Reshaping a nanobody against a bacterial tyrosine phosphatase

The starting design is a 112-residue nanobody that sits against the surface loops of a protein-tyrosine-phosphatase from Gemmatimonadota. All structures and binding effects here are computed, not measured.

Target: MSEGRRETPDLARVRNLLFVCTGNTCRSPMAEVLARAALAARLPDVAVESAGTFAAPGVPAAEDARAVTARHGLDLEDHRSRPLTPDMAARADLVLCMSESHRRSASELGAGGRAVLLSHYLPEGDPLRDRSIVDPVGGGPEAYRDAFEVLERAVDDLAARLIQARAGRPGRRDED

Starting nanobody: EVQLVESGGGLVQAGGSLRLSCVASGIDLADSLNAWYRQPPGNERDWVATIQGEVTDYADSVKGRFTVSRDNAKNTLYLQMNSLEPEDTATYYCWDALAQIWGQGTLVTVSS

The two are predicted to dock like this:
């Protein structure tokens, strides 16, 4: 296979998504709940998880992350942080990283080329494409709202690509 | 080998204070994220506080009463516990992110 060099890894095969930030209390939990919601109706077989490259286990999502998420009709109250482990990196079909340092850490733990920037899935014209998603920690509710909006755009585009890749796989592409 | 050893637990009256210590060997705490947890009798281990560099965070149930700190020269993590209540009775554990290990715990009993 041209190992999904255009879409590395192969999106049609994705069944496990892992979102990664540092502490797993802000960006990656928000991305996780966004992705779970975006995929629930169309791709319910895709497992969605999150972890942190430098995280204490069992920590709730940050208050501002819970607040902005609730404002959008989603629920982060049951989130508990998890340190990223080699087993998690190995299980994930796609590891979505908030920054280049997160991508490098996940790659080194065993994800290899399956570790990519989440912002890669922003549209080609988006000025934030392929850039780190800003860490909202310490920035108050406005910073969390801004981060949430970027995450939502990237996750919505990723979800659309996953749905389209799956639909095209069963001969859909041949119909063109 | 990396070890974390907690100490400073004991019996204390409600309203009192204790300072817990966690001495690390085999790893330098200055470069790490550390946390305190507690396990009440018959219950799950709950997060209490985190410290990384100068950034600290606390569970809502202990905010304003507990303070986490670190002495990098002594390679020691601390938990200052003030205004203790019977609900704070638990075995307290420290945790280190670099080694991903737990200490063995120290028992705190708060009596009325």
């Amino acid at each position: 296979m041209s190992e999904g060099r255009r879409e590395t890894p192969d999106l049609a095969r994705v069944r496990n998504l892992l979102f990664v930030c540092t502490g797993n209390t802000c960006r990656s939990p928000m991305a996780e709940v966004l992705a779970r919601a975006a995929l629930a109706a169309r791709l319910p077989d895709v497992a969605v998880e999150s972890a942190g490259t430098f995280a204490a286990p069992g920590v709730p999502a940050a208050e501002d992350a819970r607040a902005v998420t609730a404002r959008h009709g989603l629920d982060l109250e049951d989130h508990r942080s998890r340190p990223l482990t080699p087993d998690m990196a190995a299980r994930a079909d796609l590891v979505l990283c908030m920054s280049e340092s997160h991508r490098r850490s996940a790659s080194e733990l065993g994800a290899g080329g399956r570790a990519v920037l989440l912002s890669h899935y922003l549209p080609e014209g988006d000025p934030l494409r392929d850039r780190s998603i800003v860490d909202p920690v310490g920035g108050g509710p406005e910073a969390y709202r801004d981060a949430f909006e970027v995450l939502e755009r990237a996750v919505d585009d990723l979800a659309a690509r996953l749905i389209q890749a799956r639909a095209g796989r069963p001969g859909r592409r041949d119909e063109d | 080998e990396v070890q974390l050893v907690e100490s400073g637990g004991g019996l204390v009256q409600a309203g009192g204070s204790l300072r817990l210590s966690c001495v690390a060997s085999g790893i330098d705490l200055a470069d790490s994220l550390n946390a305190w947890y507690r396990q009440p009798p018959g219950n799950e281990r709950d997060w209490v506080a985190t410290i990384q560099g100068e950034v600290t965070d606390y569970a809502d149930s202990v905010k304003g009463r507990f303070t986490v700190s670190r002495d990098n020269a002594k390679n020691t993590l601390y938990l200052q516990m003030n205004s203790l209540e019977p609900e704070d009775t638990a075995t307290y554990y420290c945790w280190d992110a670099l080694a991903q290990i737990w200490g063995q715990g120290t028992l705190v009993t708060v009596s009325s």

Numbering runs sequentially along each chain, with no antibody scheme. The nanobody mainly holds the target loop from Phe54 to Pro60. Its Leu33, Gln52, Ala97 and Leu98 gather around target Phe54, while its Tyr37, Trp95 and Trp102 meet target Pro57. Each mutant is compared with the parent, the best design so far, and every substitution is in the nanobody.

The first mutant is L33Q/Q52R. Leu33, in CDR1, rests on target Phe54 and Ala56, and Gln52, in CDR2, also meets that phenylalanine. Predicted recognition of the target is far poorer, and no reliable pose emerges. An amide and a positive charge may be poor company for this nonpolar patch.

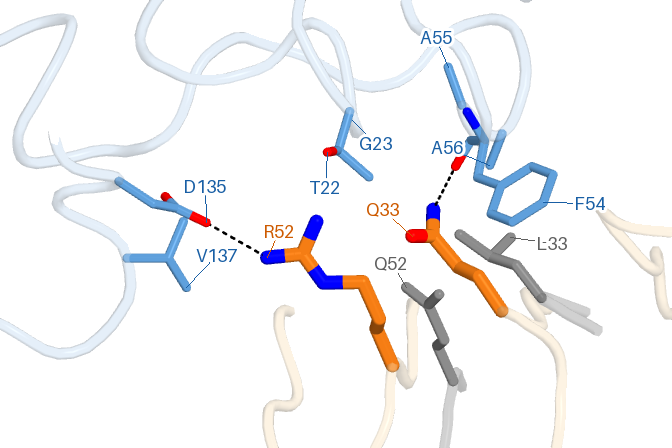
L33Q/Q52R near target Phe54 and Ala56, with old side chains gray, new ones orange and target residues blue. Only one of the repeated predictions is pictured each time, with dashes for its possible hydrogen bonds; the description keeps to bonds found in a majority of the models.

D31E/L33Q/W95Y alters Leu33 again, along with CDR1's Asp31, which grazes target Phe54, and CDR3's Trp95, which covers target Ala55, Ala56, Pro57 and Pro83. Once these substitutions are made, the modelled interaction is undermined and its geometry uncertain. Glutamine at 33 recurs, but any of the three could be responsible.

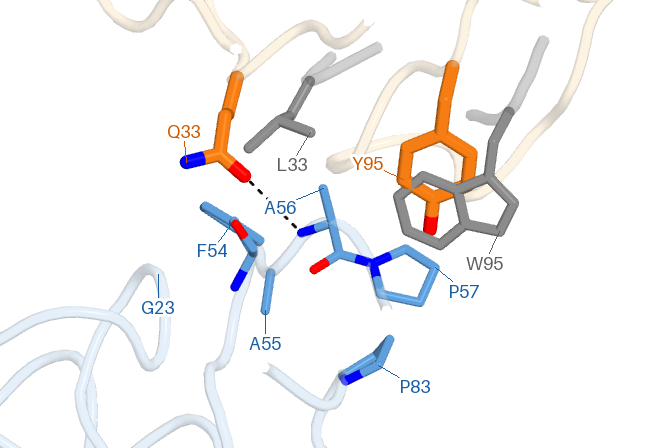
W95Y and L33Q near target Phe54, Ala56 and Pro57.

D31E/D57H/A97S combines the longer acid at 31 with changes to CDR2's Asp57, which has no lasting contact, and CDR3's Ala97, which lies against target Phe54. Together they are predicted to hurt binding, leaving no dependable pose. Serine's hydroxyl may lack a partner beside the aromatic ring.

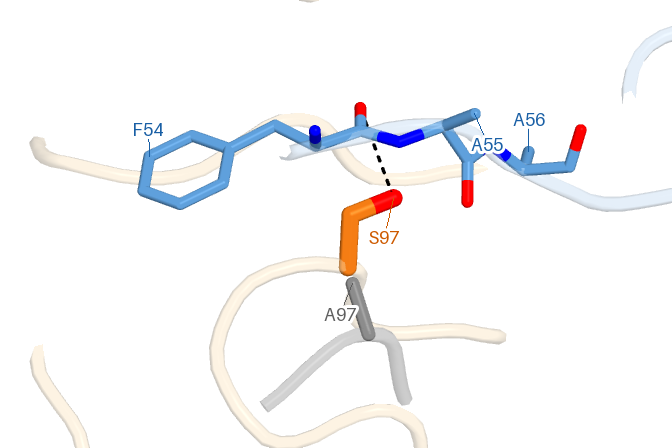
A97S near target Phe54, Ala55 and Ala56.

D31E/L98A lengthens Asp31 and shortens CDR3's Leu98, both beside target Phe54. Per the model, binding moves downward. With no trustworthy pose, contacts cannot say why, although glutamate at 31 has now appeared in three weaker mutants.

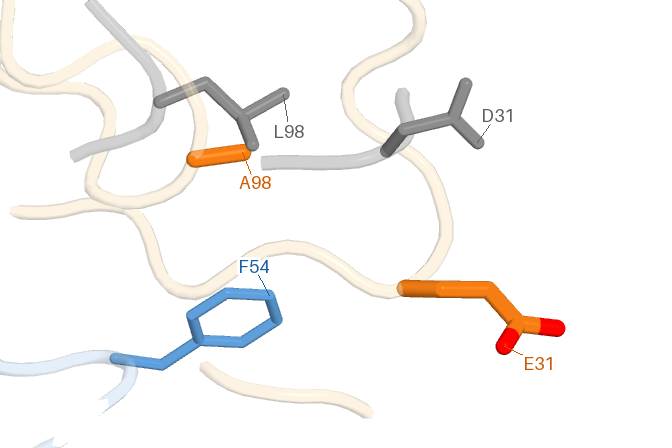
L98A and D31E beside target Phe54.

T50E/W95I/A97I replaces CDR2's Thr50, which brushes target Ala56 and Val59, together with the loop-contacting Trp95 and Ala97. Relative to the parent, the predicted interaction is far weaker, and the nanobody finds no settled position. A charge near valine, a lost aromatic ring and crowding at 97 are all plausible costs.

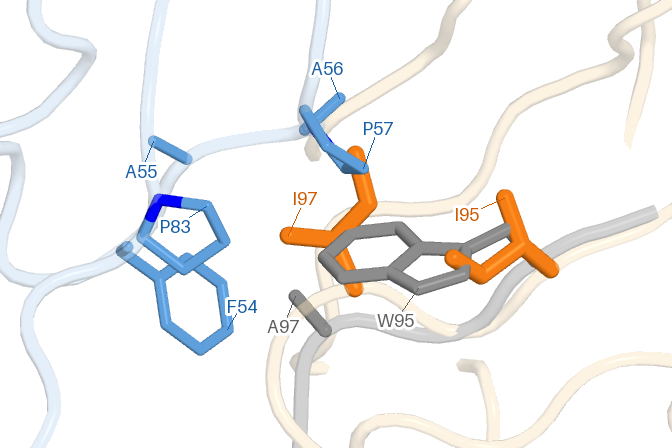
W95I and A97I laid onto the parent's pose, near target Phe54, Ala56 and Pro57.

L33I/W95Y/A97G changes three residues lying along the target loop from Phe54 to Pro57. The computed effect is strongly favorable, and this becomes the parent. Ile33 keeps target Phe54 and reaches target Thr22, Tyr95 sits on target Ala56 and Pro57, and Gly97 skims target Thr53, Phe54 and Ala55. Nanobody Val55 also gains contact with target Val137. Less bulk at 95 and 97 may let the loop seat better, though no single substitution can take the credit.

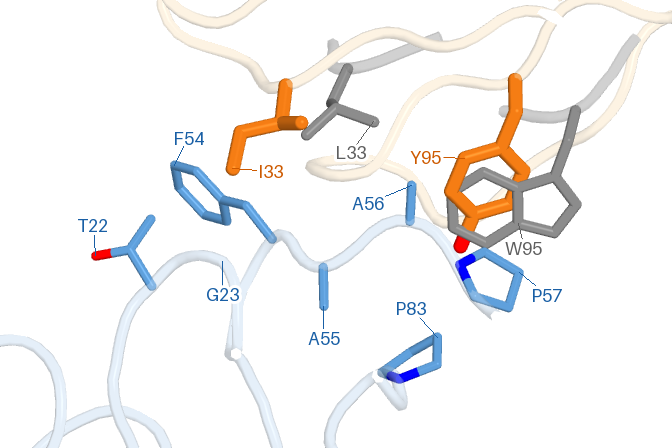
W95Y and L33I near target Thr22, Phe54, Ala56 and Pro57.

I33L/Y95W/L98S undoes two of those substitutions and makes Leu98, a neighbor of target Phe54, small and polar. Predicted recognition is far poorer. Leu33 loses target Thr22, Trp95 still covers target Ala56 and Pro57, and Ser98 only grazes the phenylalanine. Nanobody Val55 leaves target Val137, and nanobody Gln100 loses a hydrogen bond to the backbone of target Leu84. These distant losses suggest that the whole nanobody shifts.

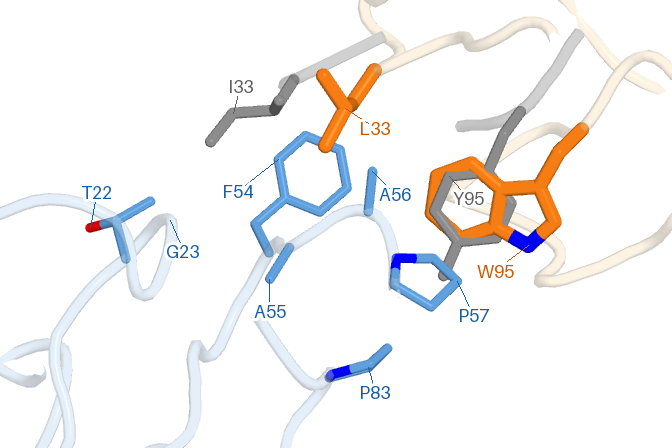
Y95W and I33L near target Thr22, Phe54, Ala56 and Pro57.

In T50M/Y95N/G97T, the outgoing Thr50 lightly touches target Val59, Tyr95 lies on target Ala56 and Pro57, and Gly97 runs alongside target Phe54. The modelled interaction is badly undermined, with no credible pose. Asparagine cannot offer proline an aromatic face, and threonine may crowd the loop.

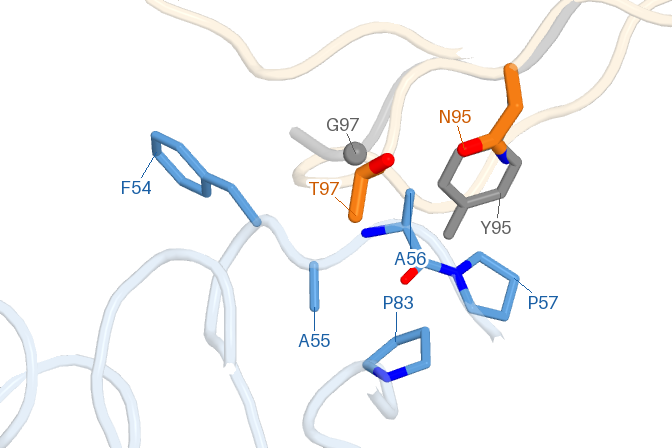
Y95N and G97T laid onto the parent's pose, near target Phe54, Ala56 and Pro57.

D31N/I33L/L98I makes conservative swaps at three residues around target Phe54, of which Ile33 also touches target Thr22. They are predicted to hurt binding severely, and the pose is unresolved. Leucine and isoleucine differ only in branching, so shape may matter here as much as hydrophobicity.

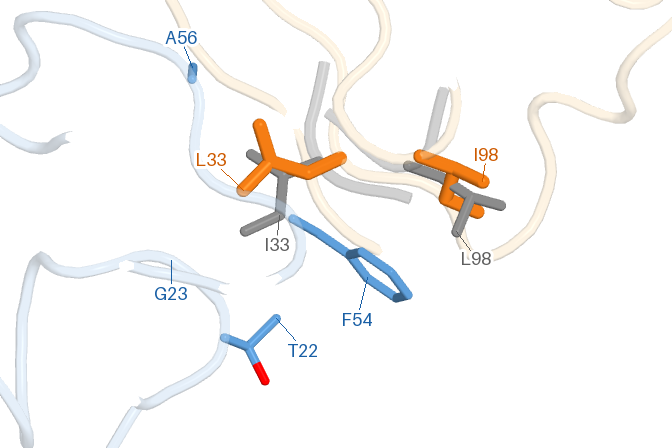
I33L and L98I near target Thr22 and Phe54.

L98A, this time alone, trims the leucine resting on target Phe54. Per the model, binding moves upward, and the mutant becomes the parent. Ala98 still contacts the ring, so a methyl group appears sufficient. The earlier setback with D31E/L98A may reflect the glutamate or the different parent.

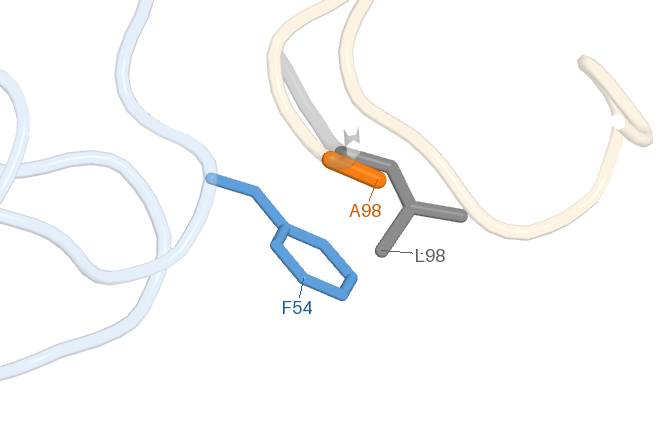
L98A beside target Phe54.

T50V/D57W replaces two CDR2 residues: Thr50, at the edge of target Val59, and Asp57, which makes no consistent contact. The predicted interaction is stronger, and both substitutions are carried forward. Val50 and Trp57 each press against target Val59, while nanobody Tyr95 gains a hydrogen bond to the backbone of target Ala55. Exchanging a hydroxyl and a carboxylate for nonpolar surface probably suits the valine, though their shares cannot be separated.

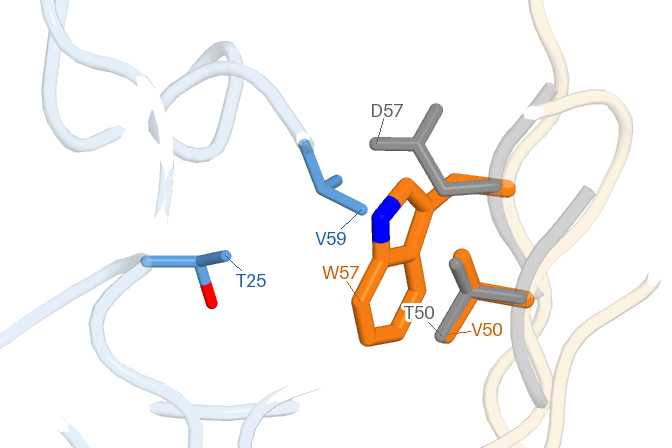
T50V and D57W near target Thr25 and Val59.

S32I/I33L alters CDR1, where Ser32 brushes target Phe54 and Ile33 bridges target Thr22 and Phe54. The computed effect is unfavorable. Ile32 makes no stable contact, and Leu33 trades both partners for target Ala56. Losing that bridge is a likely cause, consistent with the other mutants that restore leucine.

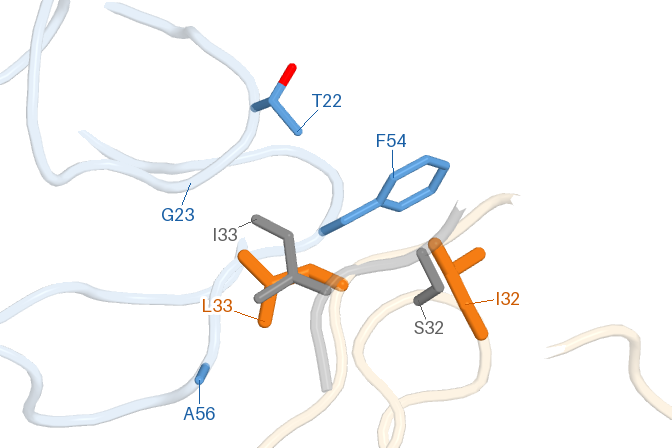
I33L and S32I near target Thr22, Phe54 and Ala56.

I33Q/G97W puts an amide in place of the bridging isoleucine and a large ring where glycine skims target Thr53 to Ala55. Predicted recognition is far poorer, with no convincing pose. Tryptophan probably lacks room, and glutamine gives up nonpolar surface beside target Phe54.

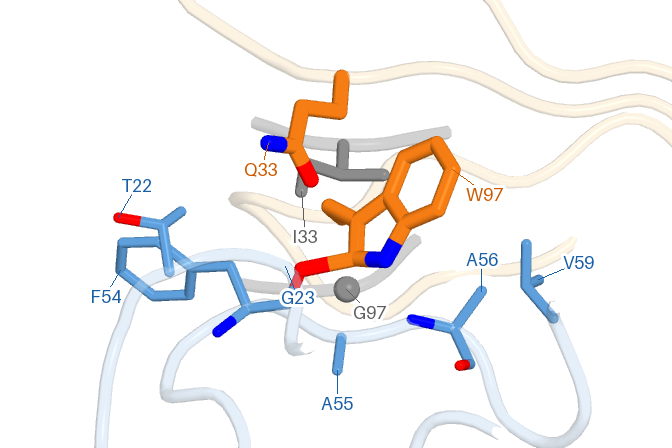
G97W and I33Q near target Thr22, Phe54 and Ala55.

D31A removes a carboxylate that only just reaches target Phe54. The modelled interaction is about the same as the parent's, and the parent is kept. Ala31 makes similarly faint contact, suggesting that the aspartate contributes little.

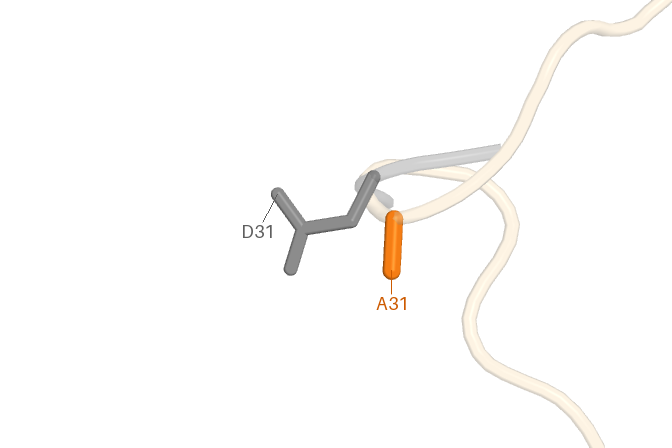
D31A, with no target residue close enough to be drawn.

G97N adds a side chain to the glycine alongside target Thr53, Phe54 and Ala55. It is predicted to hurt binding greatly, and no reliable pose remains. This lone substitution shows how sensitive the position is, probably because space is tight or CDR3 needs glycine's backbone freedom.

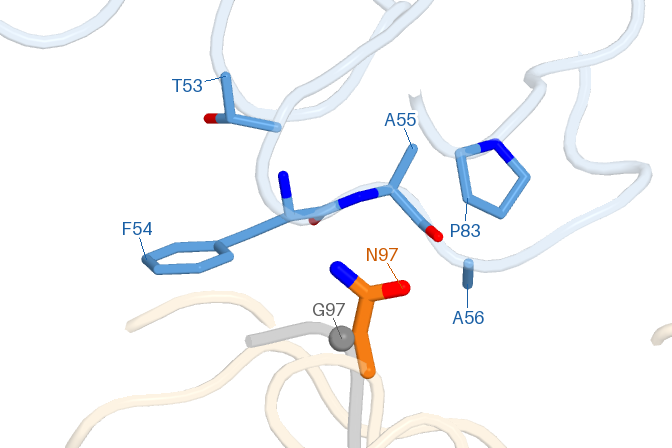
G97N near target Thr53, Phe54 and Ala55.

Y95E/A98G replaces Tyr95, which covers target Ala56 and Pro57 and hydrogen-bonds to the target backbone, and Ala98, which meets target Phe54. Per the model, binding falls sharply and the placement becomes uncertain. A charge against nonpolar residues and the missing methyl group could both contribute.

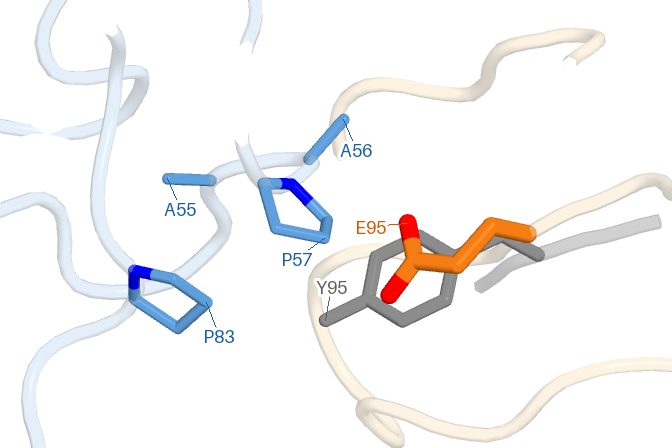
Y95E near target Ala55, Ala56 and Pro57.

The best design overall carries L33I/T50V/D57W/W95Y/A97G/L98A. It is predicted to bind far better than the starting nanobody, with a confidently modelled interface.

Final nanobody: EVQLVESGGGLVQAGGSLRLSCVASGIDLADSINAWYRQPPGNERDWVAVIQGEVTWYADSVKGRFTVSRDNAKNTLYLQMNSLEPEDTATYYCYDGAAQIWGQGTLVTVSS

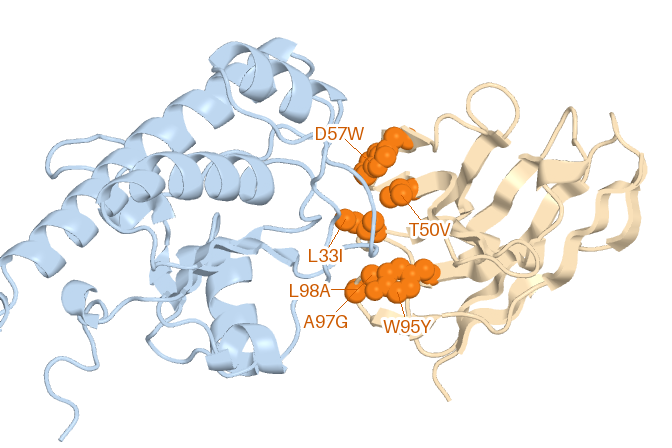
The final complex, with the target pale blue, the nanobody pale orange and side chains that differ from the start as orange spheres.

The predictions favor a closely fitted, mostly nonpolar surface against this target's loops. Target Phe54 is best served by isoleucine at nanobody position 33, which also reaches target Thr22, with a small alanine at 98 and glycine at 97. Target Pro57 takes aromatic neighbors in the nanobody's Tyr37, Tyr95 and Trp102, and target Val59 takes hydrophobic cover from its Trp47, Val50 and Trp57. Nanobody Val55 extends the contact to target Val137. The hydrogen bonds go to the target's backbone, from nanobody Tyr37 to Pro57, Tyr95 to Ala55 and Gln100 to Leu84.

The clearest thing to avoid is a side chain such as asparagine at nanobody position 97. The predictions also lean against leucine or glutamine at 33, glutamate at 31 or 50, and nonaromatic residues at 95, although those warnings all come from mutants with several substitutions.